The target is a cadherin domain of human Cadherin-17.

Target sequence: VEMVENSTDPHPIKITQVRWNDPGAQYSLVDKEKLPRFPFSIDQEGDIYVTQPLDREEKDAYVFYAVAKDEYGKPLSYPLEIHVKVKDINDNPPTC

Starting antibody Fv, numbered sequentially along each chain: VH: QVQLQESGPGLVKPSETLSLTCTVSGFSISDRYWHWVRQAPGKGLEWLGVILYYGKPFYNTPFTSRLTISVDTSKNQFSLKLSSVTAADTAVYYCARSFNNGFQHWGQGTLVTVSS VL: EIVLTQSPDFQSVTPKEKVTITCRASQSVEINFHWYQQKPDQSPKLLIKHISLLQSGIPSRFSGSGSGTDFTLTINSLEAEDAATYYCQQTNNRPITFGQGTKLEIK

Here is the predicted structure of the unmutated complex.
């Protein structure tokens, strides 16, 4: 997934979705890097959001895991690895 | 213009089963989460449960033994059955559709009274 | 179960004044927090999704803020039509829960 740094859109901004076909599924994110301010969240429909503007000079890529568990806490699958790349607004002019 | 409409009997005797249907128009039931919520007179909102169109429901804990939520994709409807009702089950019952966790669309609600 | 506690339960307010309603969650709900308005004899109406995202058709005098466990709904210049009961909701954990409601009346 790619995000443009310093987005002026209101946050949170939906960036991707993981969805298990089980309304009892509970979703969470695991920040393996243990960042002091982890800028992502997931809702209980499996949609992943960036929760604050990202700064490419501070960090240009994020890797974390999405986990789905049943109502008893048992994993529904192996954790899914999510990659987010932060693009500089000035580095990638649009190609049409 | 998504519309949800609850239908079913407005009066149910104690110990019997409350049965309601939500009819969905303007949108296919097959691509979102469908909820039942109730509100006792003068009280707040109580979430009862949810179903995805694949047919597996999830219920609020106090209702797991009495509540059945089901979906009929061919009729674009989903239903609620609550067994062994008492006066405490008297409420306005709402069906609702969620998208990105927000409950954007609600039915008008139907009052169900549990009384002898 | 996550308990949402609203304050105040009831408030009588003068038009044009600023109104603040708070909601506290018994544990973090991250961004999975929403506000609803319910007028008498009507269904609830989604006002604000994910803490601060104002829904289409909702007047800009409504705003939401907060984080984690502490959330605020603000009406910056109350209109007579805003007399209603307001509910907070969390969707972070099942069961989905609502606050007990805050009733606003016009003086």
């Amino acid at each position: 997934v790619e995000m443009v740094e310093n987005s002026t859109d209101p946050h949170p901004i939906k960036i991707t979705q993981v969805r298990w076909n089980d309304p009892g599924a509970q979703y969470s994110l695991v920040d393996k890097e243990k960042l002091p301010r982890f800028p992502f969240s997931i809702d209980q429909e499996g949609d992943i959001y960036v929760t604050q503007p990202l700064d490419r000079e501070e960090k240009d890529a994020y890797v974390f895991y999405a986990v789905a568990k049943d109502e008893y806490g048992k994993p529904l699958s192996y954790p899914l690895e999510i990659h987010v790349k932060v693009k500089d607004i000035n580095d990638n002019p649009p190609t049409c | 213009q998504v519309q949800l409409q609850e239908s079913g009997p407005g009066l149910v005797k104690p110990s019997e089963t409350l049965s309601l249907t939500c009819t969905v128009s303007g949108f296919s039931i097959s691509d979102r989460y469908w909820h039942w919520v109730r509100q006792a007179p003068g009280k707040g909102l109580e979430w009862l449960g949810v179903i995805l169109y694949y047919g597996k429901p999830f219920y609020n804990t106090p209702f797991t033994s009495r509540l059945t939520i089901s979906v009929d994709t061919s009729k674009n409807q989903f239903s609620l059955k609550l067994s062994s009702v008492t006066a405490a089950d008297t409420a306005v019952y709402y069906c609702a559709r969620s998208f990105n966790n927000g409950f954007q669309h609600w039915g008008q609600g139907t009052l169900v009274t549990v009384s002898s | 179960e996550i308990v949402l506690t609203q304050s105040p339960d009831f408030q009588s307010v003068t038009p044009k004044e600023k109104v603040t309603i708070t909601c506290r969650a018994s544990q973090s709900v991250e961004i999975n927090f929403h506000w609803y308005q319910q007028k008498p004899d009507q269904s609830p109406k989604l006002l604000i999704k994910h803490i601060s995202l104002l829904q289409s058709g909702i007047p800009s005098r409504f705003s939401g803020s907060g984080s984690g466990t502490d959330f605020t709904l603000t009406i910056n210049s109350l209109e007579a039509e805003d007399a209603a009961t307001y509910y907070c909701q969390q969707t972070n954990n099942r069961p989905i829960t609502f606050g007990q409601g805050t009733k606003l009346e016009i003086k």

All structures and binding effects described here come from computation, not from experiment.

The first mutant, heavy-chain V50I in CDR-H2, ranks about level with the start. Valine has no steady contact with the target, while isoleucine, one carbon larger, reaches target Pro23. Heavy-chain Leu52 meanwhile loses its contact with that proline, so the two changes may cancel. The start remains the running best.

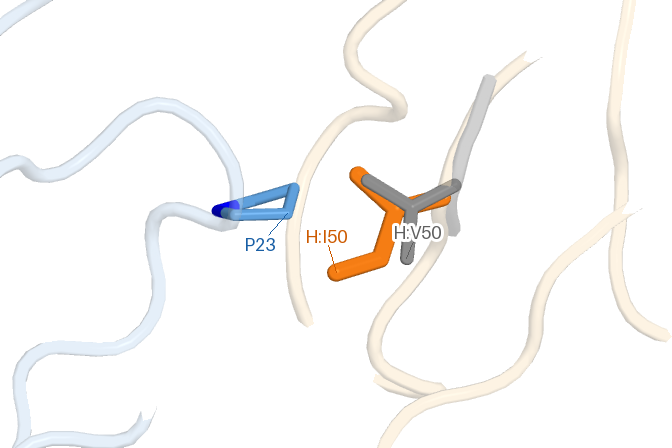
Heavy-chain V50I beside target Pro23, with the old side chain in gray, the new one in orange and the target in blue. Here and below, any dashes link polar atoms that lie close in one sampled model; the text goes by what most predictions agree on, which may be fewer bonds.

Light-chain I31F, in CDR-L1, sends computed binding sharply down and is not kept. Isoleucine sits against target Pro12, Ser41, Tyr49 and Thr51. With phenylalanine, the complex cannot be modelled reliably. The rigid ring may be too large for this spot, though there are no trustworthy new contacts to confirm it.

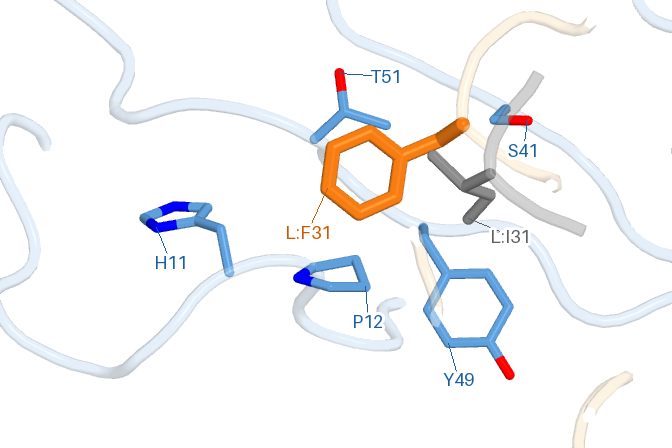
Light-chain I31F with target His11, Pro12, Ser41, Tyr49 and Thr51.

Heavy-chain Y33R, in CDR-H1, ranks lower. Tyrosine lies against target Pro23 and Glu45. Arginine still touches Glu45 and adds a hydrogen bond to the backbone of target Gln44, but leaves the proline. Two other hydrogen bonds disappear, from heavy-chain Ser98 to target Glu45 and from light-chain Arg94 to the Gln44 backbone. The new bond apparently does not repay this disruption, and tyrosine stays.

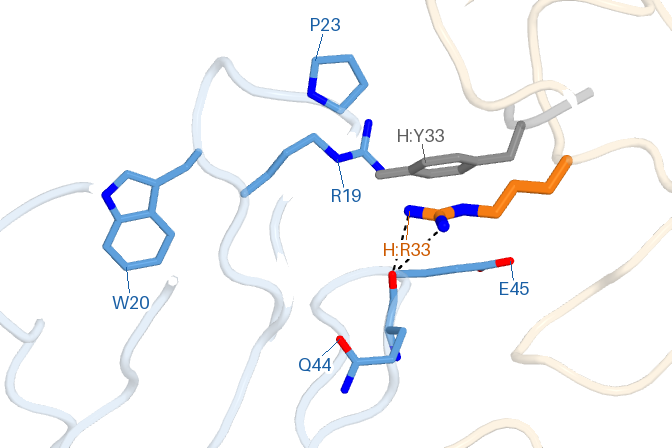
Heavy-chain Y33R with target Arg19, Trp20, Pro23, Gln44 and Glu45.

With heavy-chain K56V, in CDR-H2, computed binding goes down. Lysine forms a salt bridge with target Asp22 and rests on Pro23. The mutant's placement is uncertain, but a short, uncharged valine cannot supply that charge pair, which probably contributes to the loss. Lysine is retained.

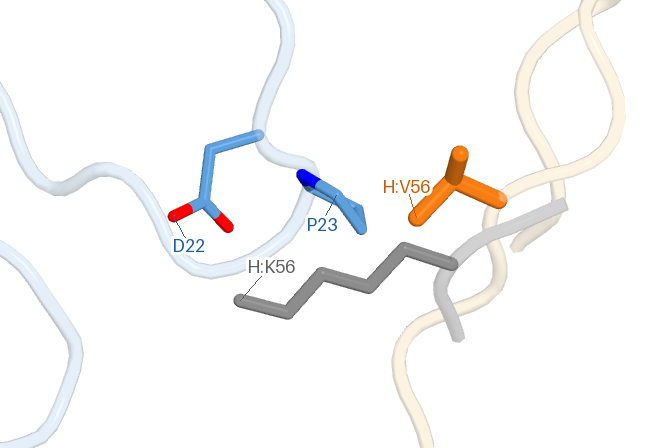
Heavy-chain K56V with target Asp22 and Pro23.

Heavy-chain F58N, also in CDR-H2, leaves computed binding essentially unchanged. Phenylalanine touches target Gly24, and asparagine touches both Pro23 and Gly24. An aromatic ring seems dispensable in this setting, provided the side chain still meets the target loop. The start is still the running best.

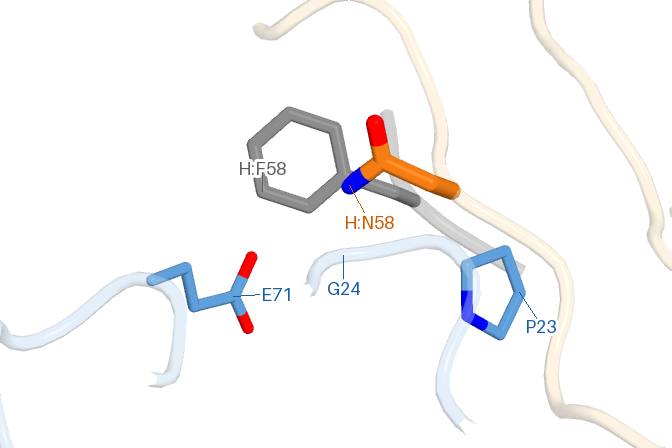
Heavy-chain F58N with target Pro23, Gly24 and Glu71.

Heavy-chain N100E, in CDR-H3, ranks higher. Asparagine hydrogen-bonds to target Asp47 and, through its backbone, to Glu45. Glutamate instead lies against Lys14, on a target strand, and forms a salt bridge with it. Its extra length and negative charge suit a lysine partner and plausibly explain the gain. This mutant becomes the running best.

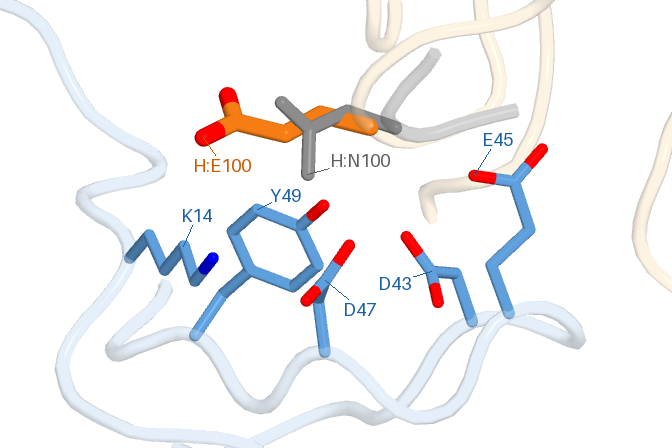
Heavy-chain N100E with target Lys14, Asp43, Glu45, Asp47 and Tyr49.

On that background, heavy-chain Y54E in CDR-H2 ranks far lower and is dropped. Tyrosine both leans on target Asn21 and hydrogen-bonds to it, whereas the mutant has no dependable binding geometry. Removing the ring may be costly, and so may bringing a negative charge toward the target loop that carries Asp22.

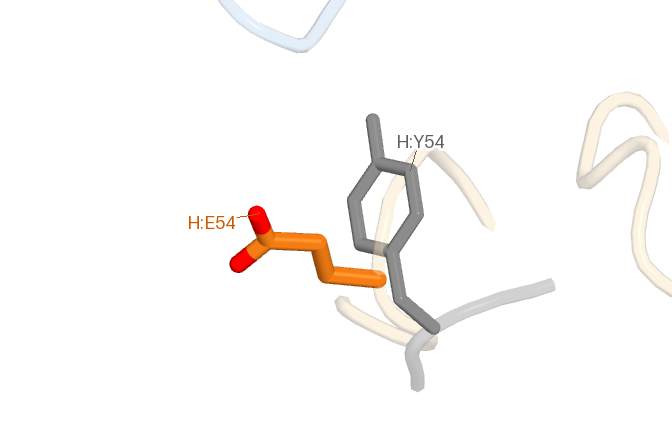
Heavy-chain Y54E, with the old binder laid onto the new pose and no target residue near enough to draw.

Light-chain N92Y, in CDR-L3, brings computed binding down. Both residues hydrogen-bond to target Gln44 through their backbone, so the local contact does not explain the result. Farther away, some contacts form, but heavy-chain Tyr33 and Leu52 come off target Pro23, and heavy-chain Glu100 loses its salt bridge to target Lys14. The bulky ring may shift how the whole antibody sits. Asparagine stays.

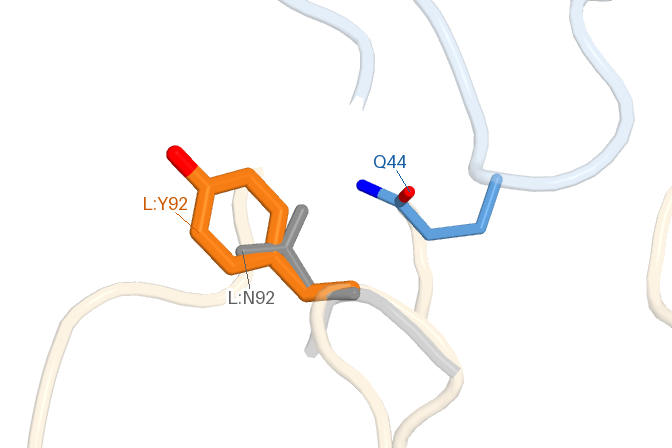
Light-chain N92Y with target Gln44.

With heavy-chain L52N, in CDR-H2, computed binding goes up. Leucine only touches target Pro23. Asparagine keeps that contact, reaches target Asn21 and hydrogen-bonds to its backbone, while heavy-chain Tyr33 gains a bond to the backbone of target Asp22. A small amide can pair with a loop's exposed backbone as a hydrocarbon cannot, which is the likely advantage. The salt bridge from heavy-chain Glu100 to target Lys14 is lost here too, so a design can rank higher without it. The running best now carries heavy-chain L52N/N100E.

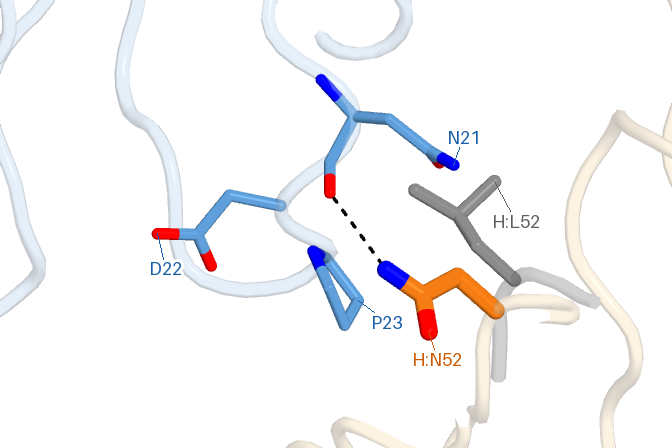
Heavy-chain L52N with target Asn21, Asp22 and Pro23.

Heavy-chain F99E, in CDR-H3, ranks about the same and is not carried forward. Either side chain merely grazes target Glu45, and contacts elsewhere show a mix of gains and losses. Such limited involvement may be why a drastic change in chemistry has so little effect.

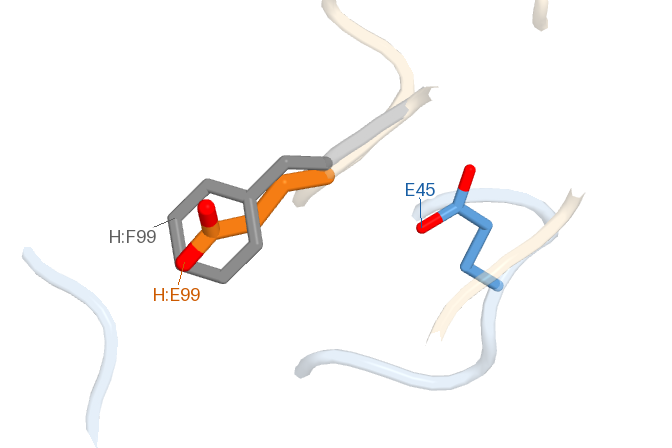
Heavy-chain F99E with target Glu45.

The substitution F58S, in heavy-chain CDR-H2, lowers computed binding. In the running best, phenylalanine covers target Pro23, Gly24 and Glu71, which serine hardly reaches. Heavy-chain Tyr33 and Asn52 also lose their hydrogen bonds to the target backbone. Since asparagine is tolerated here in the starting design, the trouble is probably serine's short reach more than its polarity. Phenylalanine is kept.

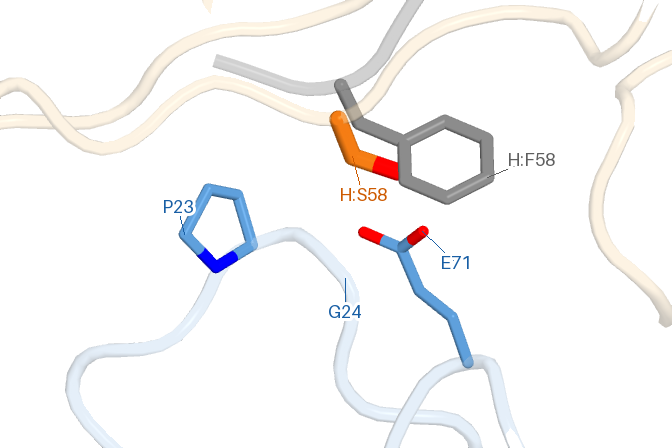
Heavy-chain F58S with target Pro23, Gly24 and Glu71.

Light-chain R94S, in CDR-L3, ranks far below the running best and is set aside. Arginine hydrogen-bonds to the backbones of target Pro23 and Gln44, linking two separate loops. No reliable complex is predicted with serine, which is presumably too short to make that link.

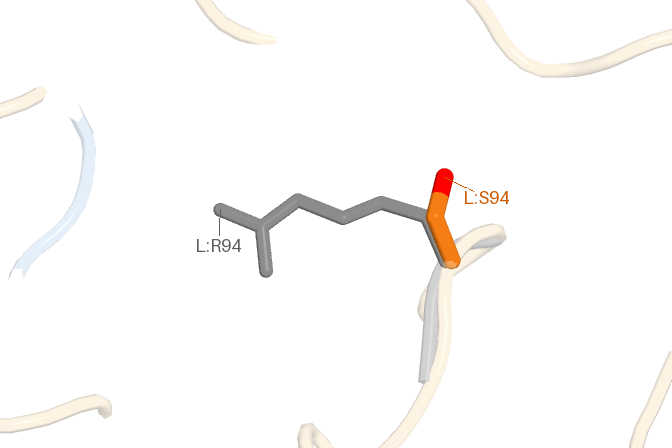
Light-chain R94S, with the old binder overlaid on the new pose and no target residue within drawing range.

With light-chain I31S, in CDR-L1, computed binding falls steeply. Isoleucine fits against target Pro12, Ser41 and Tyr49, while the serine mutant cannot be placed with confidence. Both a larger aromatic residue and a smaller polar one fare badly here, suggesting a need for a hydrophobic side chain of about isoleucine's size and shape. Isoleucine remains.

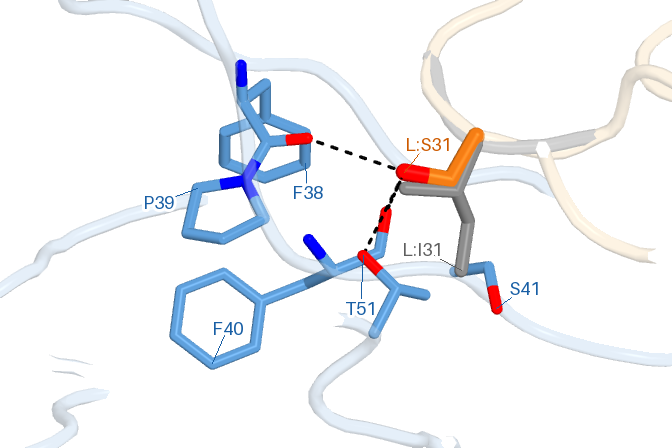
Light-chain I31S, with the old binder laid onto the new pose, near target Phe38, Pro39, Phe40, Ser41 and Thr51.

Light-chain R94T, in CDR-L3, ranks much lower, leaving the running best unchanged. As with serine, the modelled complex is too uncertain to interpret. Threonine's extra methyl group offers neither arginine's reach nor its several hydrogen-bond donors, which supports the idea that spanning target Pro23 and Gln44 matters.

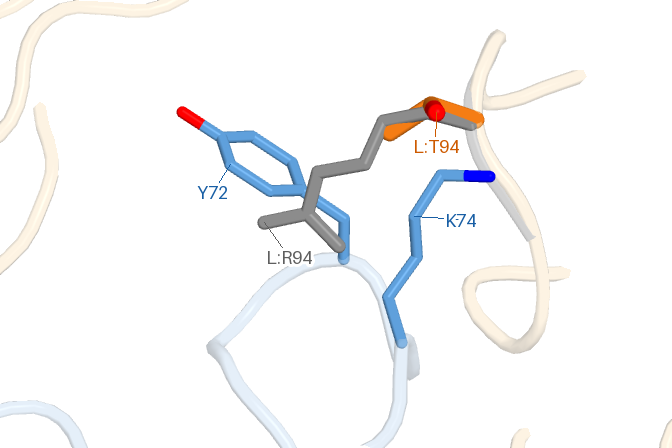
Light-chain R94T, with the old binder overlaid on the new pose, near target Tyr72 and Lys74.

Heavy-chain N101T, in CDR-H3, moves computed binding up and joins the running best. Asparagine touches target Asp43 and makes a backbone hydrogen bond to Glu45. Threonine gives up that bond and nestles against both residues. Elsewhere, heavy-chain Glu100 meets target Tyr49 and light-chain Asn92 regains its backbone bond to target Gln44, although heavy-chain Asn52 loses some contact with target Asn21. The compact, branched side chain may seat the loop more snugly.

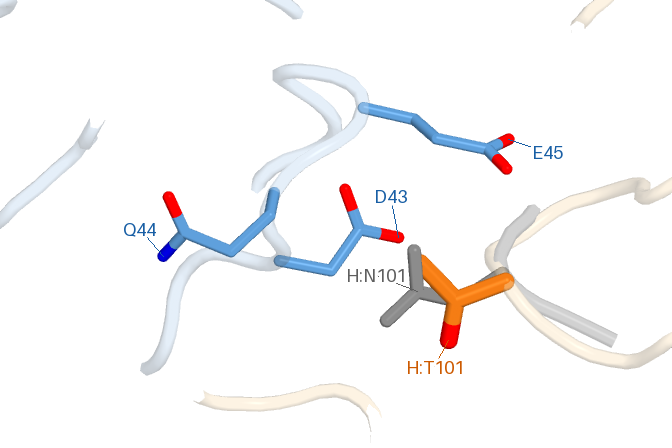
Heavy-chain N101T with target Asp43, Gln44 and Glu45.

The best design overall is heavy-chain L52N/N100E/N101T with the light chain unchanged. It ranks far higher than the start, and its interface is predicted with confidence.

Final sequence: VH: QVQLQESGPGLVKPSETLSLTCTVSGFSISDRYWHWVRQAPGKGLEWLGVINYYGKPFYNTPFTSRLTISVDTSKNQFSLKLSSVTAADTAVYYCARSFETGFQHWGQGTLVTVSS VL: EIVLTQSPDFQSVTPKEKVTITCRASQSVEINFHWYQQKPDQSPKLLIKHISLLQSGIPSRFSGSGSGTDFTLTINSLEAEDAATYYCQQTNNRPITFGQGTKLEIK

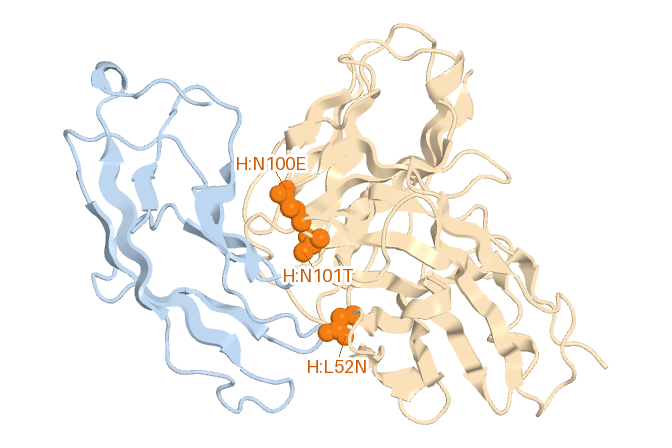
The final complex, with the target in pale blue, the binder in pale orange and the side chains of heavy-chain L52N/N100E/N101T as orange spheres.

For this target, the predictions favor a binder that holds both the Asn21 to Gly24 loop and the Ser41 to Glu45 stretch. Around the loop, they favor tyrosines at heavy-chain 33 and 54, a small amide at heavy-chain 52 to bond with the backbone, lysine at heavy-chain 56 opposite target Asp22, and enough side chain at heavy-chain 58 to reach the surface. Light-chain Arg94 ties the two regions together.

In CDR-H3, the predictions prefer a compact threonine at heavy-chain 101 and glutamate at heavy-chain 100. That glutamate ends up against target Tyr49 with a backbone bond to Glu45, so its value cannot simply be assigned to a salt bridge. Light-chain 31 is best served by a medium-sized hydrophobic residue against target Pro12, Ser41 and Tyr49. Heavy-chain 50 and 99 each tolerate the one substitution tried.

On the light chain, the predictions argue against shortening Arg94, making Ile31 aromatic or small and polar, and putting a bulky ring at 92. On the heavy chain, they argue against exchanging Tyr33 or Tyr54 for the charged residues tried, replacing Lys56 with a short neutral residue, and trimming position 58 down to serine.